The target is an SgcJ/EcaC family oxidoreductase from Bradyrhizobium.

Target sequence: MSVSIAQAGPKEDAARLVERWSKAFADADLDGIVSLYAPEATMIGTFGKVVMTKPEQIRKYFEATILNSRPNTVALQSAETLLIDERTVVLAGFDTISGVMKDGQPYSSVGRVTFVIAKQGSDWKIVHLHRSPLPKT

Starting minibinder sequence: SVEEIERRIHRVARRIARIRDILENDPNLTEEQRRRYEEELARLYRRLFRLEKELFREVMREMQ

Backbone model:
Amino acid sequence: MSVSIAQAGPKEDAARLVERWSKAFADADLDGIVSLYAPEATMIGTFGKVVMTKPEQIRKYFEATILNSRPNTVALQSAETLLIDERTVVLAGFDTISGVMKDGQPYSSVGRVTFVIAKQGSDWKIVHLHRSPLPKT
Amino acid sequence: SVEEIERRIHRVARRIARIRDILENDPNLTEEQRRRYEEELARLYRRLFRLEKELFREVMREMQ
């Protein structure tokens, strides 16, 4: 009997996708970020006022974000995963993002993030991402 | 306090961003200079991860 702890399941595959997304973002790897999204994916950015519904909107969002506020790190601090079925995972939690704005001002924030991640063929893809800030005290 | 942790993060973040800019954009780096910057960057990232964890914990504590 093999020990099942080492075998990947849907929750582990989703977590690895989020790690790849976080690394690609901090590395300013625009193609890498965009490749993790499904073609039909939707996204609401942290301060966004629209739901992005097209790949070119999502690409432009990250292009602008990288130009203006590239993070040094995007770090998931706490998350819960919900297995909807063998092909769909919801990951919801909190992250800490820090970096330096284009104008030289450093920033940091704790935010709330939800990923909906679905297996499409043999690949796991982000089908929805929503991030919102926590209010400051 | 959250503000104290944020100040420490911001100092580290500025240094990281400066080093990354040098490594990406300075055409005159020697190999020794590059290695020294990469070593410093590794240390700064370790510190940043610790501070970001501290920030998260402190923010959550204050919300309770």

All structures and binding outcomes here are computational predictions, and none has been measured.

## Variant 1

Q: How does E6→D alter the way the binder recognises the target?

A: Predicted recognition worsens sharply. On the binder's first helix, E6 only grazes target S108, yet shortening it leaves no reliably modelled complex. So faint a contact does not explain the loss.

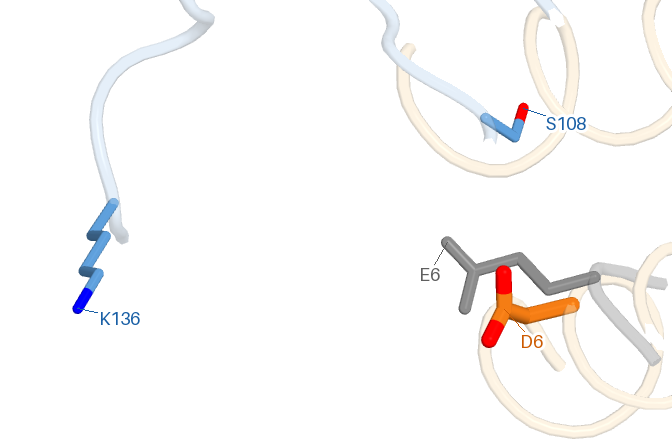
E6→D beside target S108 and K136, with the old side chain gray, the new one orange and target residues blue. Dashes in these pictures mark polar contacts in a single prediction; the text follows the consensus of the predictions, so the two can differ.

## Variant 2

Q: What consequence does M63→Q have for binding?

A: Essentially none is predicted, so M63 stays. At the end of the binder's second helix, glutamine still rests against target L134 and adds a hydrogen bond to the P135 backbone, without clear benefit.

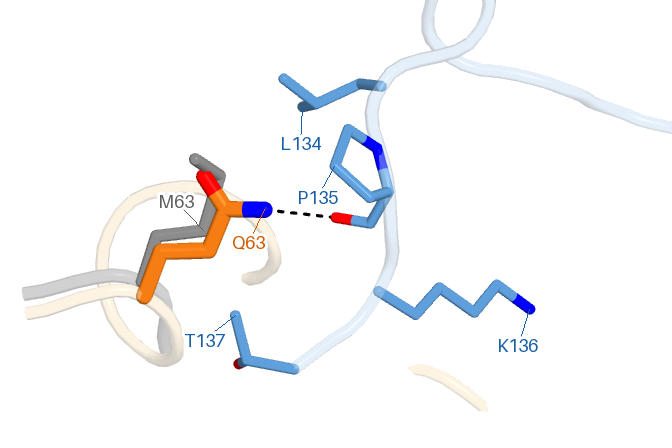
M63→Q beside target L134 and P135.

## Variant 3

Q: Is binding gained or reduced with H10→D?

A: Predicted binding is greatly reduced. On the first helix, H10 lies against target P106 and Y107 and hydrogen-bonds to S108. Aspartate yields no convincing placement, perhaps because a small, charged group cannot replace the ring's packing.

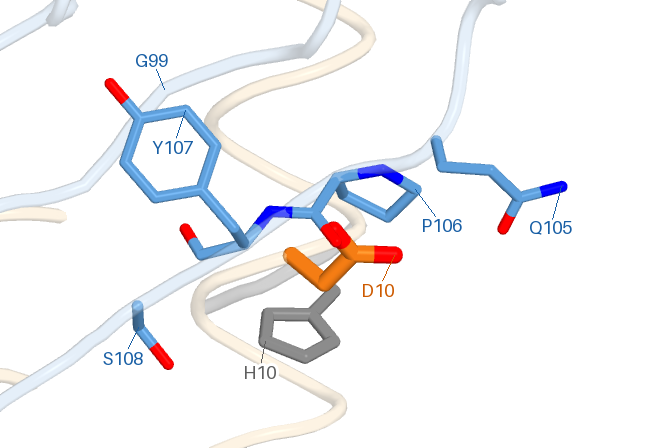
H10→D, overlaid on the earlier design's pose, near target P106, Y107 and S108.

## Variant 4

Q: Is the L48→Q variant better or worse at binding than the working design?

A: It is predicted to be far worse. L48, on the second helix, packs against target T73, and with glutamine the binder has no dependable position. The site may need a compact, nonpolar side chain.

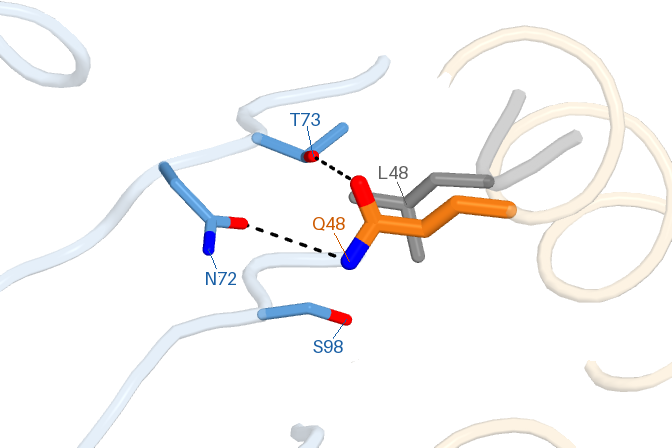
L48→Q near target N72, T73 and S98.

## Variant 5

Q: How does H10→F + A13→K + A17→M + Y45→L alter recognition?

A: Modelled recognition worsens greatly. The original residues meet the target around P106, G99, V100 and T73, respectively. No trustworthy complex emerges after the swaps, and the blame cannot be pinned on any one.

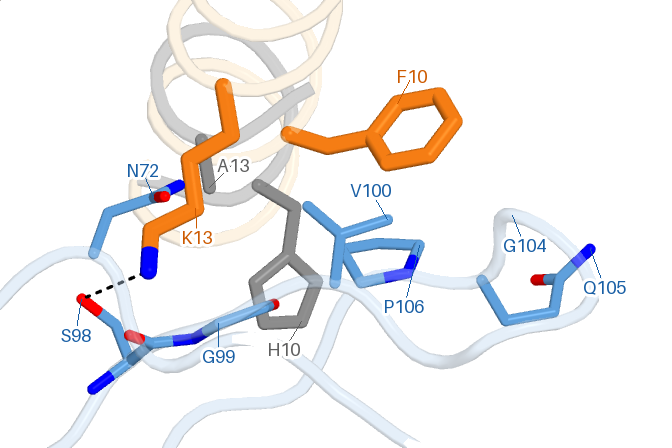
A13→K and H10→F near target N72, G99 and P106.

## Variant 6

Q: What does A13→L do to binding?

A: Predicted binding becomes stronger, and L13 enters the working design. On the first helix, alanine touches target G99 and makes a backbone hydrogen bond with N72. Leucine instead spans target S98, G99 and P106, probably filling spare room beside the glycine.

Neighbouring contacts shift too. Binder I9 now meets target S108 while binder H10 loses its hydrogen bond there, and binder I16 moves from target N72 to P71.

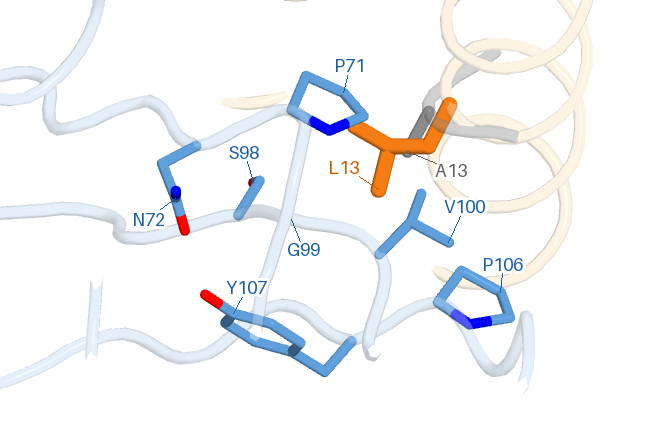
A13→L among target S98, G99 and P106.

## Variant 7

Q: Is binding gained or reduced with E6→L + I16→T + A17→I + L55→R?

A: Computed binding drops steeply, and the complex cannot be modelled with confidence. Binder I16 and L55 normally lean on target P71 and V110, while binder E6 and A17 make only marginal contact. Polar replacements may suit those nonpolar partners poorly, but no swap is isolated.

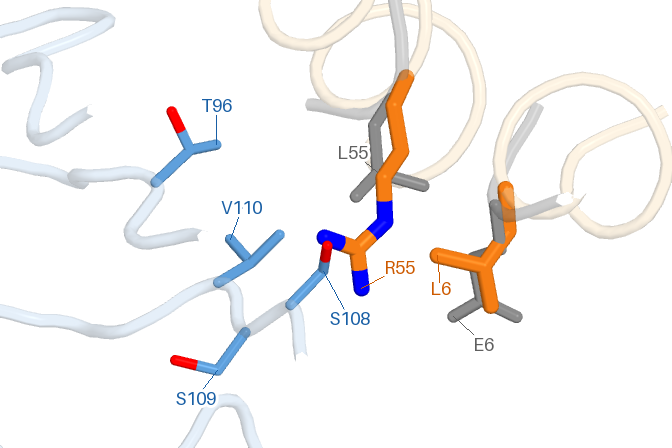
L55→R and E6→L near target S108 and V110.

## Variant 8

Q: Does the I16→V variant bind better or worse than the working design?

A: Worse, by prediction. Both side chains reach from the first helix to target loop residue P71. Valine is one carbon smaller and may cover the proline ring less fully.

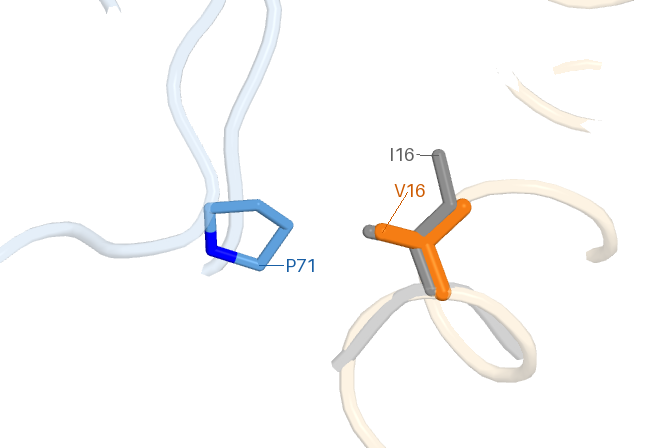
I16→V beside target P71.

## Variant 9

Q: How does I9→V + A17→V + L48→Y + F56→Y change recognition of the target?

A: Predicted recognition worsens greatly. Binder Y48 gains hydrogen bonds to target T73 and S98, binder Y56 bonds to target S78, and binder V17 meets target V100. However, binder V9 scarcely reaches target S108, and binder L13, I16 and Y45 each lose some packing. The new bonds may not repay that loss, though individual effects are unresolved.

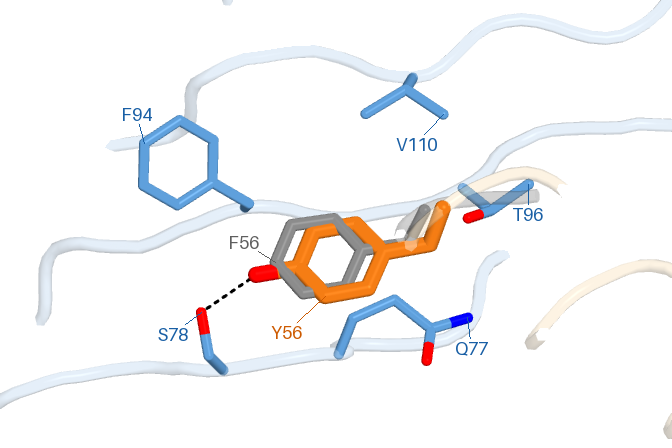
F56→Y among target Q77, S78, F94 and V110.

## Variant 10

Q: What consequence does E52→Y have for binding?

A: Modelled binding becomes much weaker. From the second helix, E52 hydrogen-bonds with target strand residues T73, T96 and S98. Tyrosine gives no reliable bound arrangement, plausibly because its ring is too bulky for this polar patch.

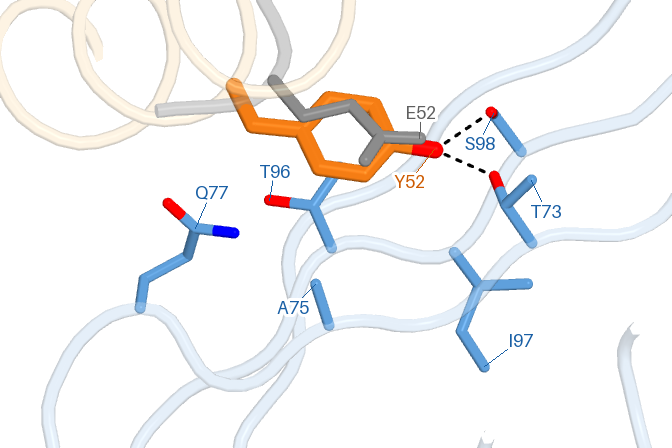
E52→Y near target T73, T96 and S98.

## Variant 11

Q: Is binding gained or reduced with H10→Q?

A: It is predicted to fall sharply. Glutamine keeps histidine's contact with target P106 but loses Y107. As with aspartate, the result suggests that polarity cannot stand in for the histidine ring's fit.

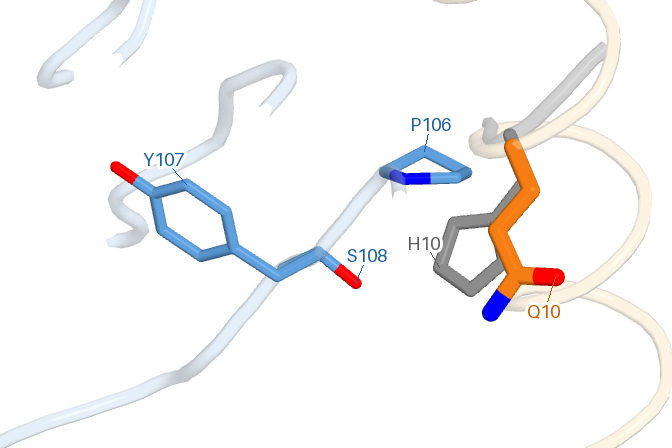
H10→Q beside target P106, Y107 and S108.

## Variant 12

Q: Is the E52→T variant better or worse at binding than the working design?

A: It is predicted to be about equivalent, so E52 stays. Threonine gives up hydrogen bonds to target T73 and S98, keeps the T96 contacts and adds a backbone hydrogen bond with Q77. A negative charge appears dispensable here.

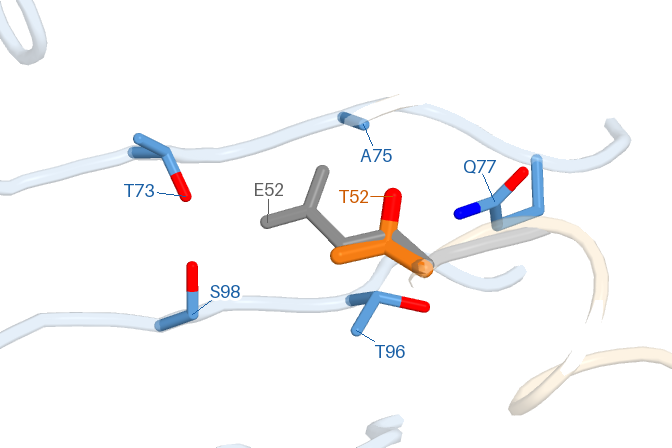
E52→T near target Q77, T96 and S98.

## Variant 13

Q: How does I16→M + F49→Y + E52→D + F56→Y alter recognition?

A: Predicted recognition improves, and all four swaps join the working design. Binder Y49 now covers target A75 as well as T73, while binder D52 holds target T96 and S98 but lets go of T73. Binder M16 and Y56 keep their predecessors' partners, and binder L48 settles against target S98. The fit may be closer overall, but no single swap can take the credit.

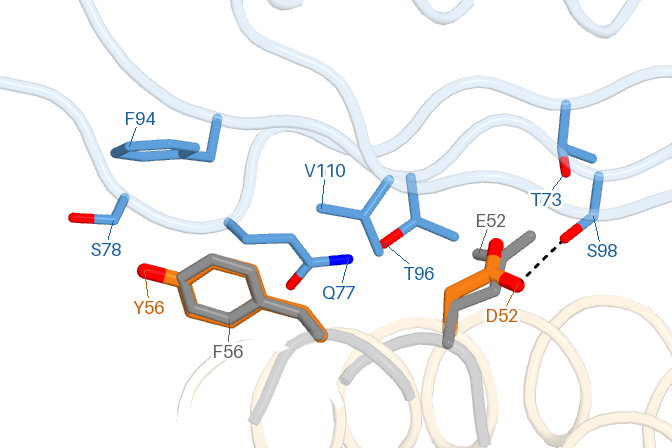
F56→Y and E52→D near target S78, F94, T96 and S98.

## Variant 14

Q: What does L13→A do to binding?

A: Computed binding becomes much weaker. Leucine covers target S98, G99, V100 and P106, a surface that alanine only brushes, and binder M16 and R20 lose their packing against target P71. This supports the idea that leucine fills a gap and seats the first helix.

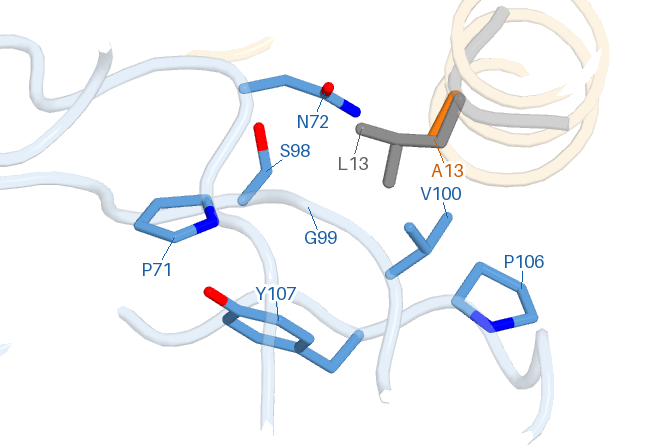
L13→A among target S98, G99, V100 and P106.

## Variant 15

Q: Is binding gained or reduced with R20→W?

A: A large gain is predicted, and W20 is carried forward. On the first helix, arginine touches target P71 but sits near the equally positive R70. Tryptophan packs against both, and binder Y45 also reaches target P71. The swap probably trades charge repulsion for broad aromatic contact.

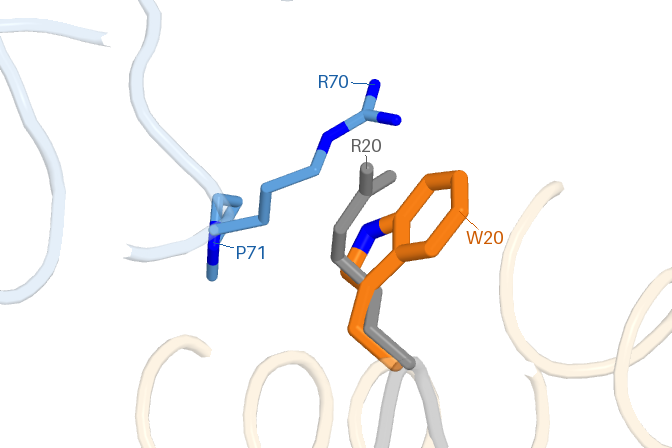
R20→W beside target R70 and P71.

## Variant 16

Q: Does the W20→Q variant bind better or worse than the working design?

A: Far worse, by prediction. Tryptophan's packing against target R70 and P71 disappears, glutamine finds no lasting partner, and binder Y45 leaves target P71. Being uncharged is apparently not enough without the ring.

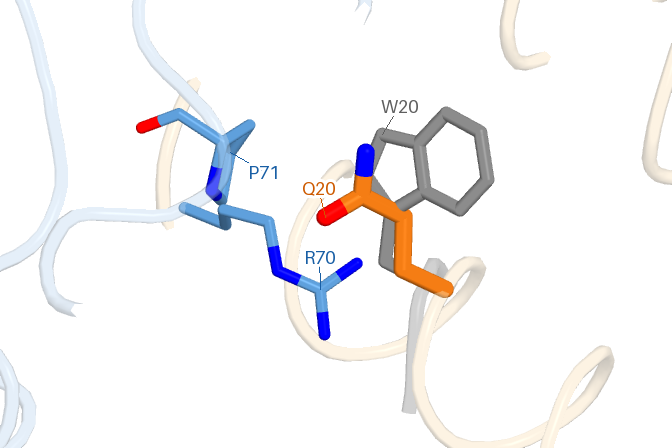
W20→Q beside target R70 and P71.

## Variant 17

Q: How does D52→R alter the way the binder recognises the target?

A: Modelled recognition worsens sharply. Arginine hydrogen-bonds to target T73 but forfeits aspartate's bonds with T96 and S98, while binder L48 comes away from target T73 and S98. Like tyrosine, it may be too large for the space.

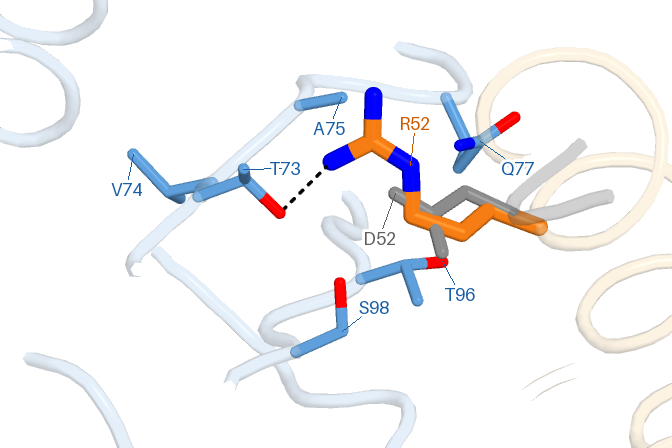
D52→R near target T73, T96 and S98.

## The final design

The best design carries A13→L + I16→M + R20→W + F49→Y + E52→D + F56→Y and is predicted to bind far better than the starting one.

Final sequence: SVEEIERRIHRVLRRMARIWDILENDPNLTEEQRRRYEEELARLYRRLYRLDKELYREVMREMQ

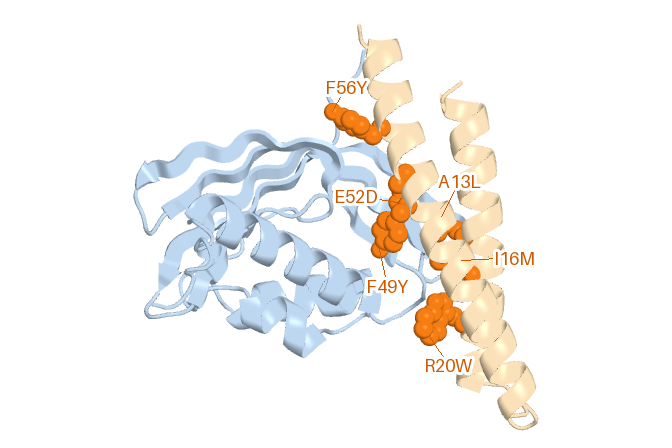
The whole final complex, with the target pale blue, the binder pale orange and side chains that differ from the start as orange spheres.

On the binder's first helix, the predictions favor tryptophan at 20 against target R70 and P71, leucine at 13 over target S98, G99 and P106, and histidine at 10 beside target P106. Position 16 suits a nonpolar side chain larger than valine, and E6 is best retained, although its contacts do not show why.

On the second helix, they favor leucine at 48 against target T73, and aspartate, glutamate or threonine at 52 facing target T96. Binder tyrosines 45, 49 and 56 cover the target's loop and strands, while nonpolar binder residues 55, 59 and 60 meet target V110 and F94. Position 63 tolerates glutamine.

The predictions argue against arginine or glutamine at 20, smaller side chains at 13 or 16, aspartate or glutamine at 10, glutamine at 48, and tyrosine or arginine at 52.